# Antibody mutations at the surface of immunity protein 50

A tryptophan, set beside a tyrosine in a helical stretch, is the landmark of this site on immunity protein 50 of a polymorphic toxin system from Sphaerotilaceae. The site also includes a hydrophobic patch of leucine and valine and many acidic side chains. The binder is an antibody Fv, with residues numbered sequentially along each chain.

Target sequence: MADRPDLLDYVLFFETEPEWVHSEGWYYGARFSTQRGMDRIIATIAPDEAEFSFEWWQGELLRVRLSSVMASGWEIESSAAKELLRVSFNDERVKFCELQLKPHVRVEWGMSW

Starting design: VH: QVQLVQSGGGLVKPGGSLRLSCAASGFNFTVYPISWIRQAPGKGLEWVSDISPDKGKTEYADFVKGRLTISRDNVKNSMYLHMNSLRVEDTAVYYCARGLLHFGVWGQGTLVTVSA VL: EIVMTQSPGTLSLSPGETATLSCRASQMIRPFLLAWYQQRRGQAPRLLIYGASKRATDTPDRFRGSGSGTDFILTISRLEPEDFAVYYCQYRRRNHATFGQGTKLEIK

Co-folded model of the target and the binder:
Amino acid sequence: MADRPDLLDYVLFFETEPEWVHSEGWYYGARFSTQRGMDRIIATIAPDEAEFSFEWWQGELLRVRLSSVMASGWEIESSAAKELLRVSFNDERVKFCELQLKPHVRVEWGMSW
Amino acid sequence: QVQLVQSGGGLVKPGGSLRLSCAASGFNFTVYPISWIRQAPGKGLEWVSDISPDKGKTEYADFVKGRLTISRDNVKNSMYLHMNSLRVEDTAVYYCARGLLHFGVWGQGTLVTVSA
Amino acid sequence: EIVMTQSPGTLSLSPGETATLSCRASQMIRPFLLAWYQQRRGQAPRLLIYGASKRATDTPDRFRGSGSGTDFILTISRLEPEDFAVYYCQYRRRNHATFGQGTKLEIK
């Protein structure tokens, strides 16, 4: 199996322990809630269910909601100025989603036709 | 009640082996990381190792040098520290503790004495 | 590698006084990774403060954590007899946890 981020990697990325963990193992579901200034991210990581979802809130306003069941790869990129989660998908059109938490909250996804 | 109860320990000669046990109750053991932390007589705390709930993921302090092995048995809700090639400087109270970033639940400690 | 240095090594005070304990990191660290522990004689350590400033369950409000960057402080107001113990700071990084060497708070 390819090395994927473990639970501690996600705890360090989100800067918090998960608020919920699946009883049979975190890799069936772990939910994180993290705050960056006005930005709140609520994300669910479930590598063994191929699931990635999150909500991005600014104050009380929901800006982005993503739900996915085709996640095939998971990478965390950390440097002095950057914290980024890249999720790859096994899909014809949607190729990846990137959730950045540093230097600021940013979301990007890539598609092909 | 959330508890970690330790057993094992004792007196061994240099080069000897020992197994420490840490039994959990009152929480879902299978989803928590557990660590070993030791304290030599009159000294401070020193992290030894942990085992994550992720499959087979372990970490060890550099001074371990392959002599200590951590394992877990989720059926028995127990964690073990297998100690080999013990040295006099391994003499310490060994604690098991639950946590990721910080250690919120501690066992009572088990004394290991390595003496000729 | 980050070294956590506590000062003073020993602090002698009387009940009712305020103790100020220092923990200095050799490099800047993020506060959410810092914790403080109390260890009374003959007992296992007990978590007091996590995330540099958040009190753990059952930690009295006279215990306050603060600091950022390289300098972190544990303040214990209105010292009680049971507060005379050894205190450790602790930092977590990806593959290792590091404790300071401890500060002994003893009765004058």
């Amino acid at each position: 199996m390819a090395d994927r981020p473990d639970l501690l990697d996600y705890v360090l990325f989100f800067e918090t322990e998960p608020e919920w963990v699946h009883s049979e193992g975190w890799y069936y579901g772990a939910r994180f809630s993290t705050q960056r200034g006005m930005d709140r991210i609520i994300a669910t990581i479930a590598p063994d269910e191929a699931e990635f979802s999150f909500e991005w809130w600014q104050g009380e306003l929901l800006r982005v909601r993503l739900s996915s069941v085709m996640a095939s790869g998971w990478e965390i990129e950390s440097s002095a100025a950057k914290e980024l989660l890249r999720v790859s998908f096994n899909d014809e059109r949607v190729k990846f989603c990137e959730l950045q938490l540093k230097p600021h909250v940013r979301v990007e996804w890539g598609m092909s036709w | 009640q959330v508890q970690l109860v330790q057993s094992g320990g004792g007196l061994v000669k240099p080069g000897g082996s020992l197994r420490l046990s840490c039994a959990a109750s009152g929480f879902n053991f299978t989803v928590y990381p557990i660590s070993w932390i030791r304290q030599a007589p009159g000294k401070g705390l020193e992290w030894v190792s942990d085992i994550s709930p992720d499959k087979g993921k372990t970490e060890y302090a550099d001074f371990v040098k392959g002599r200590l092995t951590i394992s877990r048995d989720n059926v028995k809700n127990s964690m073990y520290l297998h100690m080999n090639s013990l040295r006099v400087e391994d003499t310490a109270v060994y604690y098991c503790a639950r946590g990721l970033l910080h250690f919120g639940v501690w066992g009572q400690g088990t004394l290991v004495t390595v003496s000729a | 590698e980050i070294v956590m240095t506590q000062s003073p090594g020993t602090l002698s005070l009387s009940p009712g006084e305020t103790a100020t304990l220092s923990c200095r990191a050799s490099q800047m660290i993020r506060p959410f990774l810092l914790a403080w522990y109390q260890q009374r004689r003959g007992q296992a350590p007990r978590l007091l403060i996590y995330g540099a400033s958040k009190r753990a369950t059952d930690t009295p409000d006279r215990f306050r954590g603060s600091g950022s960057g390289t300098d972190f402080i544990l303040t214990i107001s209105r010292l009680e007899p049971e507060d005379f113990a050894v205190y450790y700071c602790q930092y977590r990084r990806r593959n290792h946890a590091t404790f300071g060497q401890g500060t002994k708070l003893e009765i004058k």

All structures and shifts in binding described here come from computation, and none has been checked by experiment.

## Variant 1

Q: Heavy Leu100 in CDR-H3 rests against target Leu7 and Glu17, while light Arg94 in CDR-L3 pairs with target Asp9 and touches Leu12. What follows from mutating heavy leucine 100 to tryptophan and light arginine 94 to asparagine?

A: The modelled interaction gets much weaker, and the starting design remains the running best. The antibody cannot be placed reliably, so crowding by tryptophan and loss of the charge pair are only possible explanations.

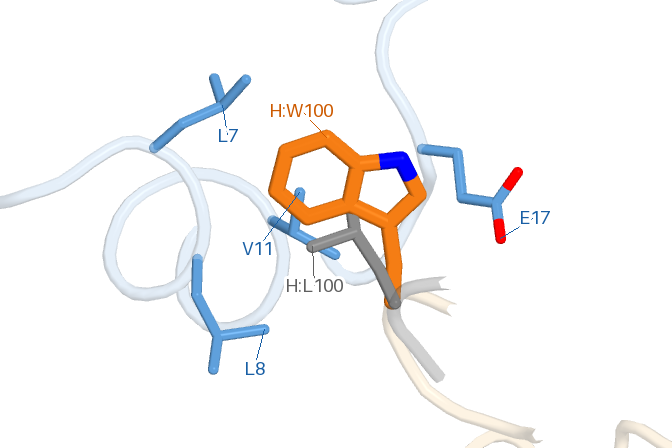
Heavy leucine 100 to tryptophan, with the old side chain gray, the new one orange, and target Leu7, Leu8, Val11 and Glu17 blue. Throughout, dashed lines are the polar contacts of just the one model drawn; the description keeps to bonds found in a majority of the models.

## Variant 2

Q: Heavy Asn28 in CDR-H1 hydrogen-bonds to the backbone of target Ser23, and heavy Asp54 in CDR-H2 touches target Asp6 and Trp26. How do heavy asparagine 28 to threonine and aspartate 54 to tyrosine fare?

A: The pair is predicted to be harmless but no improvement, and is not kept. Heavy Tyr54 hydrogen-bonds to target Arg4 and Asp48 and lies against Trp26 and Tyr27. Losses may offset this: heavy Thr28 only grazes target Ser23, and heavy Lys57 loses its salt bridge to target Asp6.

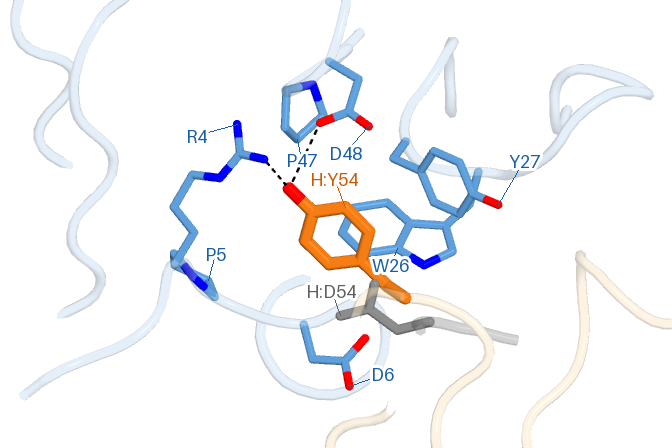
Heavy aspartate 54 to tyrosine, near target Arg4, Trp26, Tyr27 and Asp48.

## Variant 3

Q: Heavy Thr30 in CDR-H1 hardly reaches target Ser23, and heavy Leu101 in CDR-H3 sits against target Val11. What comes of heavy threonine 30 to arginine with leucine 101 to serine?

A: This variant comes out ahead in the prediction and becomes the running best. Heavy Arg30 forms a salt bridge with target Glu24, and heavy Ser101 hydrogen-bonds to target Glu17 through side chain and backbone. Heavy Asp54 also pairs with target Arg4. Giving the glutamates polar partners probably helps, though neither mutation can be credited alone.

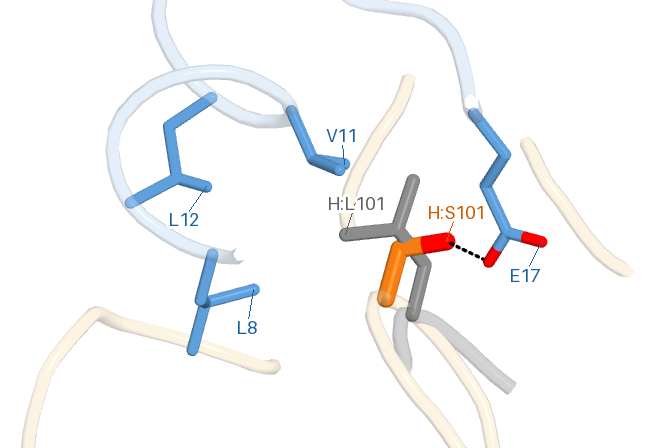
Heavy leucine 101 to serine, near target Val11 and Glu17.

## Variant 4

Q: Heavy Val31 in CDR-H1 contacts target Val21, Ser23 and Gly25. Light Arg30 in CDR-L1 pairs with target Glu15 and Glu83 and hydrogen-bonds to the Leu12 backbone. What happens with heavy valine 31 to leucine and light arginine 30 to asparagine?

A: Together they are predicted to weaken binding greatly and are dropped. No dependable bound arrangement emerges, but removing a positive charge beside the target glutamates is a plausible cause.

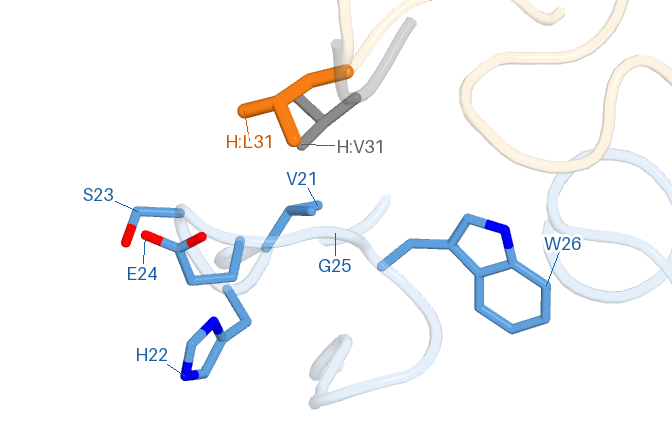
Heavy valine 31 to leucine, beside target Val21, Ser23 and Gly25.

## Variant 5

Q: Heavy Val31 lies along the target's Ser23 loop, while heavy Asp54 pairs with target Arg4 and touches Trp26. What if heavy valine 31 to leucine accompanies aspartate 54 to proline?

A: The modelled interaction gets weaker, so the running best stands. Heavy Leu31 keeps valine's neighbours, heavy Pro54 meets target Tyr27 instead of Arg4 and Trp26, and heavy Arg30 loses its packing against target Glu24. Proline's rigidity and lack of a polar group may be responsible.

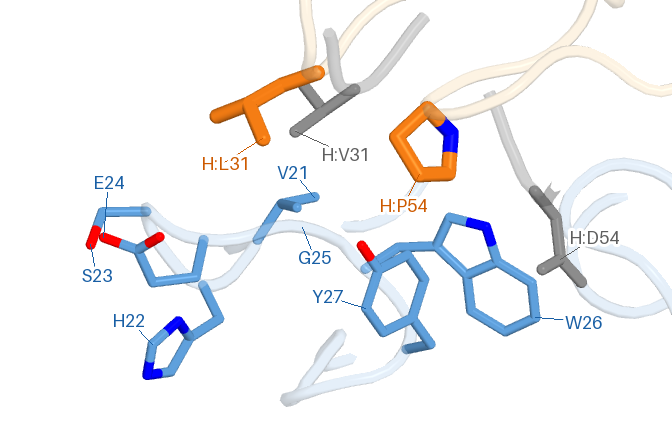
Heavy valine 31 to leucine and aspartate 54 to proline, with target Val21 through Tyr27.

## Variant 6

Q: Heavy Asp54 adjoins target Arg4 and Trp26, and light Arg92 in CDR-L3 just brushes target Leu8. What is the effect of heavy aspartate 54 to arginine plus light arginine 92 to phenylalanine?

A: The variant falls far behind in the prediction and is discarded. Its position on the target is uncertain. Heavy Arg54 might repel target Arg4, although the light mutation could also contribute.

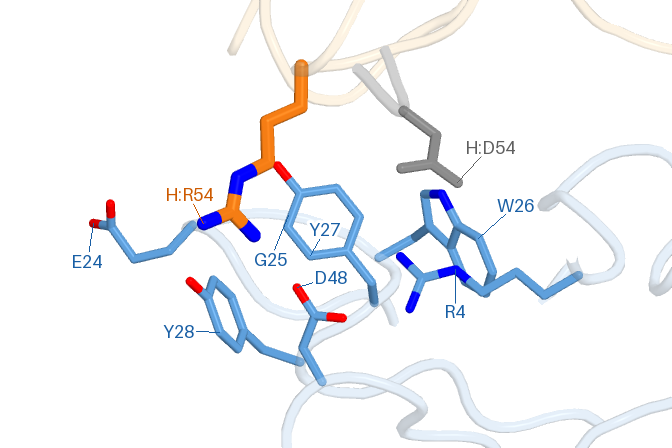
Heavy aspartate 54 to arginine, overlaid on the earlier design's pose near target Arg4, Trp26 and Asp48.

## Variant 7

Q: Light Arg30 engages target Glu15, Glu83 and the Leu12 backbone, but lies near the target's positive Lys102. What does light arginine 30 to asparagine do alone?

A: It is predicted to be very harmful and is not kept. Light Asn30 touches and hydrogen-bonds to target Glu15, but the salt bridges and backbone bond disappear. Arginine's charge and reach apparently outweigh any repulsion, and their loss could account for variant 4.

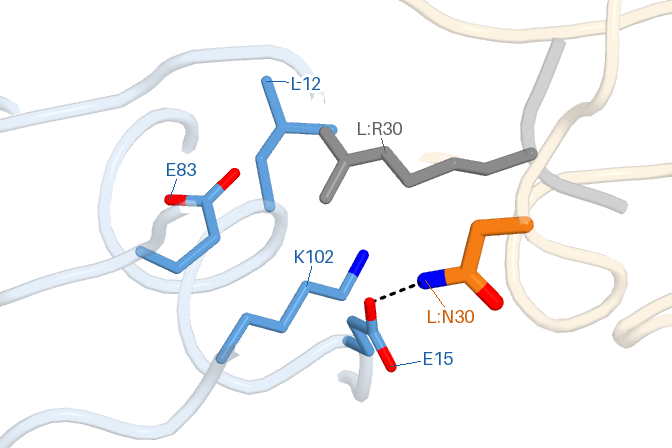
Light arginine 30 to asparagine, among target Leu12, Glu15, Glu83 and Lys102.

## Variant 8

Q: Light Arg30 holds those same contacts, and light Arg94 forms a salt bridge with target Asp9. How do light arginine 30 to lysine and arginine 94 to tyrosine compare?

A: They are predicted to weaken binding, leaving the running best unchanged. Light Lys30 still pairs with target Glu15 and Glu83 but misses the Leu12 backbone. Light Tyr94 leans on target Leu12 and gives up Asp9. Either lost polar contact could explain the decline.

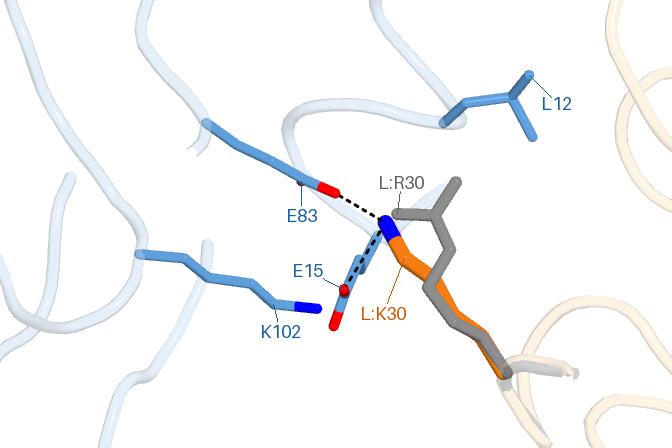
Light arginine 30 to lysine, with target Leu12, Glu15, Glu83 and Lys102.

## Variant 9

Q: Heavy Asn28 bonds to the backbone of target Ser23, and light Arg93 in CDR-L3 grazes target Leu8. What about heavy asparagine 28 to serine with light arginine 93 to leucine?

A: The prediction is about level, and neither is carried forward. Serine preserves the hydrogen bond and leucine stays peripheral, which probably explains why little changes.

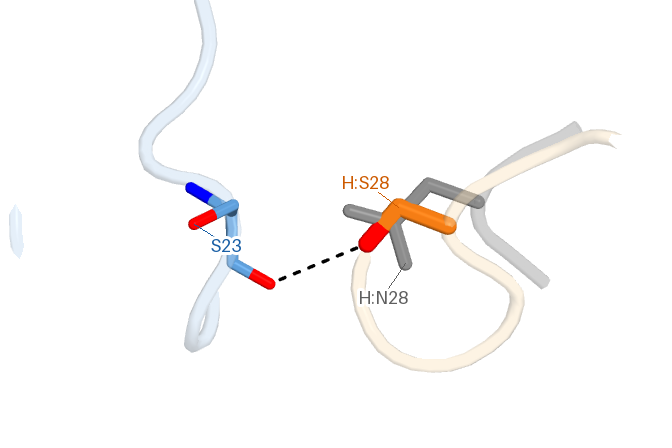
Heavy asparagine 28 to serine, beside target Ser23.

## Variant 10

Q: Heavy Asp54 pairs with target Arg4, and light Arg30 with target Glu15 and Glu83. What results from heavy aspartate 54 to isoleucine and light arginine 30 to asparagine?

A: The modelled interaction becomes far weaker, and the running best holds. There is no trustworthy complex to inspect. Since the light mutation is predicted to be very harmful alone, this says little about isoleucine.

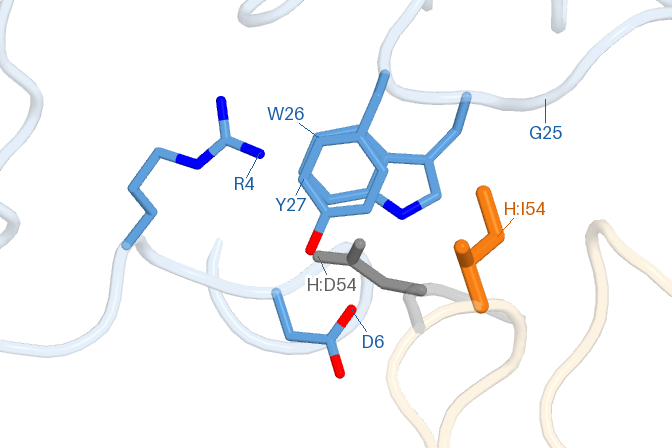
Heavy aspartate 54 to isoleucine, near target Arg4, Trp26 and Tyr27.

## Variant 11

Q: Heavy Asn28 bonds to target Ser23, while heavy Pro53 in CDR-H2 skims target Trp26 and Tyr27. How do heavy asparagine 28 to threonine and proline 53 to glutamine fare?

A: They come out far behind in the prediction and are dropped. Heavy Thr28 loses the hydrogen bond, heavy Gln53 contacts target Leu7 and Trp26, and heavy Asp54 loses target Arg4 and Trp26. Threonine appears tolerated in variant 2, so glutamine disturbing its loop is the likelier cause.

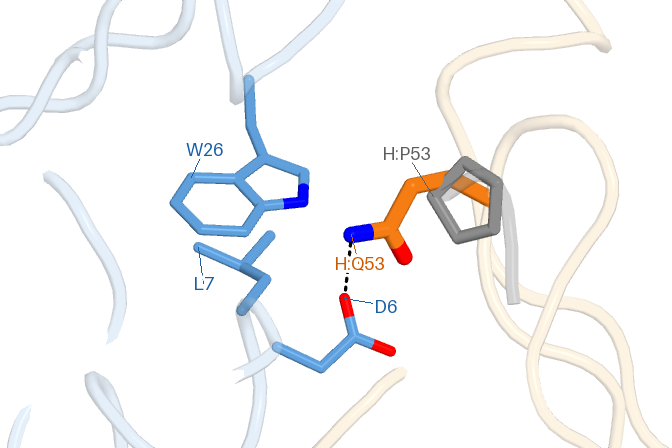
Heavy proline 53 to glutamine, near target Asp6, Leu7 and Trp26.

## Variant 12

Q: Heavy Pro53 has only glancing contact with target Trp26 and Tyr27, and heavy Ser101 hydrogen-bonds to target Glu17. What follows from heavy proline 53 to aspartate and serine 101 to threonine?

A: The pair is predicted to strengthen binding and gives a new running best. Heavy Asp53 hydrogen-bonds to target Trp26 and rests against Tyr27, while heavy Thr101 keeps a side-chain bond to target Glu17. Heavy Asp54 trades target Arg4 and Trp26 for a hydrogen bond to Tyr27. Short carboxylates may suit these rings' NH and hydroxyl groups, though threonine's share is unresolved.

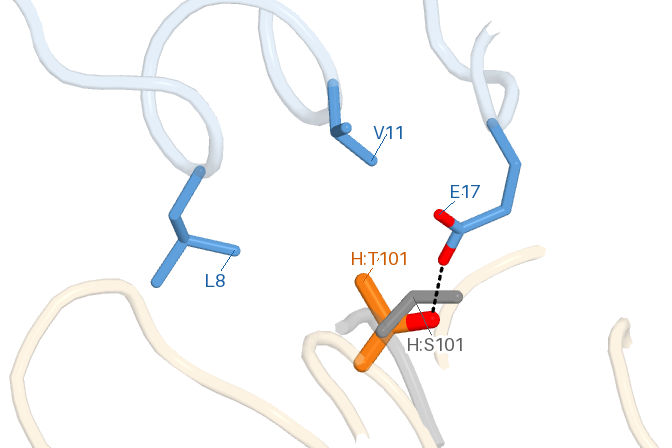
Heavy serine 101 to threonine, with target Leu8, Val11 and Glu17.

## Variant 13

Q: Heavy Asp53 now bonds to target Trp26 and touches Tyr27. What does heavy aspartate 53 to tryptophan do?

A: It is predicted to be harmful, so aspartate stays. The new ring lies against both target aromatics but loses the hydrogen bond, suggesting that a compact acceptor serves better here than added bulk.

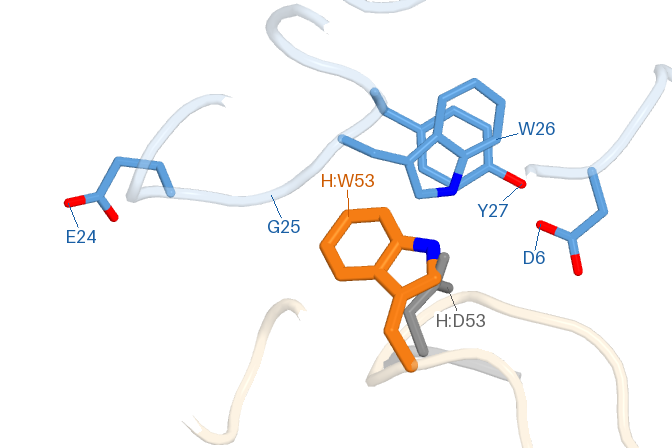
Heavy aspartate 53 to tryptophan, beside target Trp26 and Tyr27.

## Variant 14

Q: In the running best, heavy Val31 contacts target Gly25. What happens with heavy valine 31 to leucine on its own?

A: The modelled interaction gets stronger, and this becomes the running best. Heavy Leu31 settles against target Glu24, heavy Leu100 gains target Val11, and light Arg94 gains target Leu8. This packing seems to outweigh losses that include heavy Asn28's bond to target Ser23. The setbacks in variants 4 and 5 may therefore reflect the partner mutations or the earlier background.

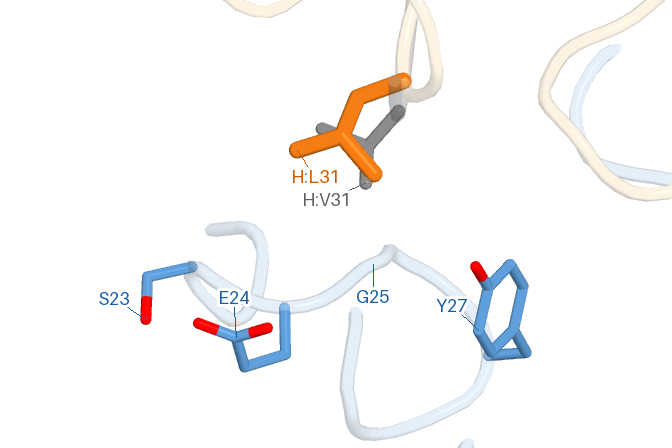
Heavy valine 31 to leucine, near target Ser23, Glu24, Gly25 and Tyr27.

## Variant 15

Q: Heavy Asp54 touches and hydrogen-bonds to target Tyr27, and light Arg92 scarcely meets target Leu8. What comes of heavy aspartate 54 to glutamate with light arginine 92 to phenylalanine?

A: They are predicted to weaken binding sharply and are not kept. Heavy Glu54 retains the hydrogen bond and light Phe92 presses on target Leu8. However, heavy Lys55 loses its salt bridge to target Asp48, and heavy Arg30 its bond to target Tyr27. The longer acid may shift its loop, but phenylalanine, shared with variant 6, is also suspect.

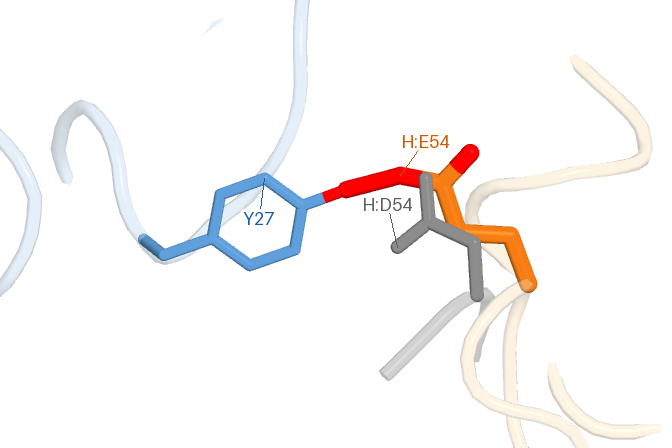
Heavy aspartate 54 to glutamate, beside target Tyr27.

## Variant 16

Q: Heavy Lys55 in CDR-H2 pairs with target Asp48 and lies along Tyr27, close to the target's like-charged Arg4. What is the effect of heavy lysine 55 to aspartate?

A: It comes out far behind in the prediction, and lysine stays. Heavy Asp55 finds no lasting target contact, probably because it is too short for target Tyr27 and is repelled by Asp48.

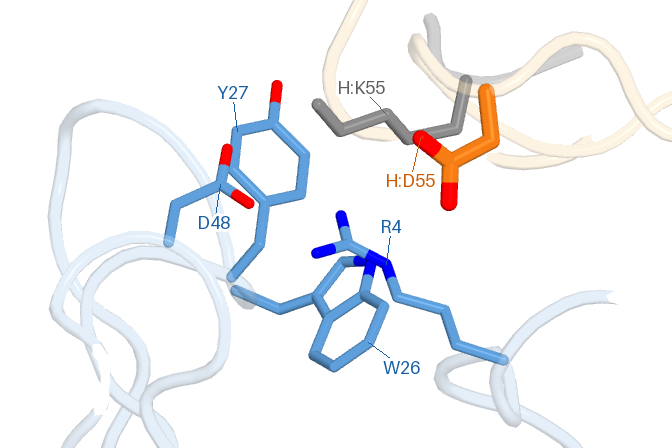
Heavy lysine 55 to aspartate, with target Arg4, Trp26, Tyr27 and Asp48.

## The overall best

Variant 14 is the overall best, far ahead of the start in the prediction and with a confidently modelled interface. It carries heavy threonine 30 to arginine, valine 31 to leucine, proline 53 to aspartate and leucine 101 to threonine.

Final design: VH: QVQLVQSGGGLVKPGGSLRLSCAASGFNFRLYPISWIRQAPGKGLEWVSDISDDKGKTEYADFVKGRLTISRDNVKNSMYLHMNSLRVEDTAVYYCARGLTHFGVWGQGTLVTVSA VL: EIVMTQSPGTLSLSPGETATLSCRASQMIRPFLLAWYQQRRGQAPRLLIYGASKRATDTPDRFRGSGSGTDFILTISRLEPEDFAVYYCQYRRRNHATFGQGTKLEIK

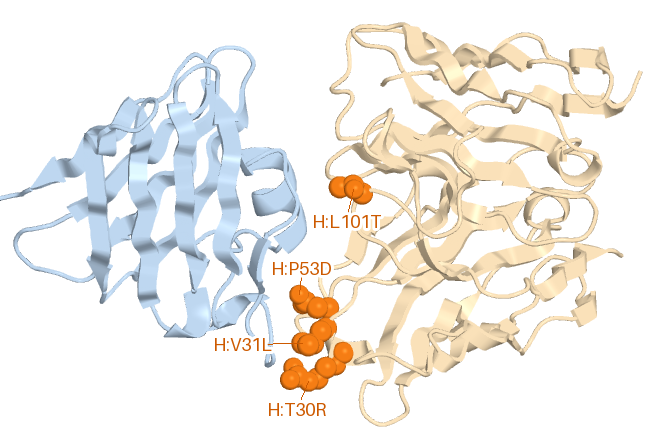
The whole final complex, with the target pale blue, the binder pale orange and side chains that differ from the start as orange spheres.

## What this target wants

The predictions favor long, positive side chains facing the target's acids. The clearest cases, each tested alone, are light Arg30 at target Glu15 and heavy Lys55 at target Asp48. Heavy Arg30 at target Glu24 and light Arg94 at target Asp6 and Asp9 fit the pattern, on evidence from paired mutations.

At target Trp26 and Tyr27, they favor short hydrogen-bond acceptors, heavy Asp53 and Asp54. Leucine suits heavy position 31 in this setting, and a small hydroxyl side chain at heavy 101 accompanies predicted gains. Heavy Leu100, light Phe32 and light Leu33 cover the target's hydrophobic patch of Leu7, Leu8, Val11 and Leu12.

The predictions argue against a short, neutral residue at light 30, an acid at heavy 55, and tryptophan or probably glutamine at heavy 53. Replacing heavy Asp54 or light Arg92 also calls for caution, since no variant that does so comes out ahead, though neither is changed in isolation.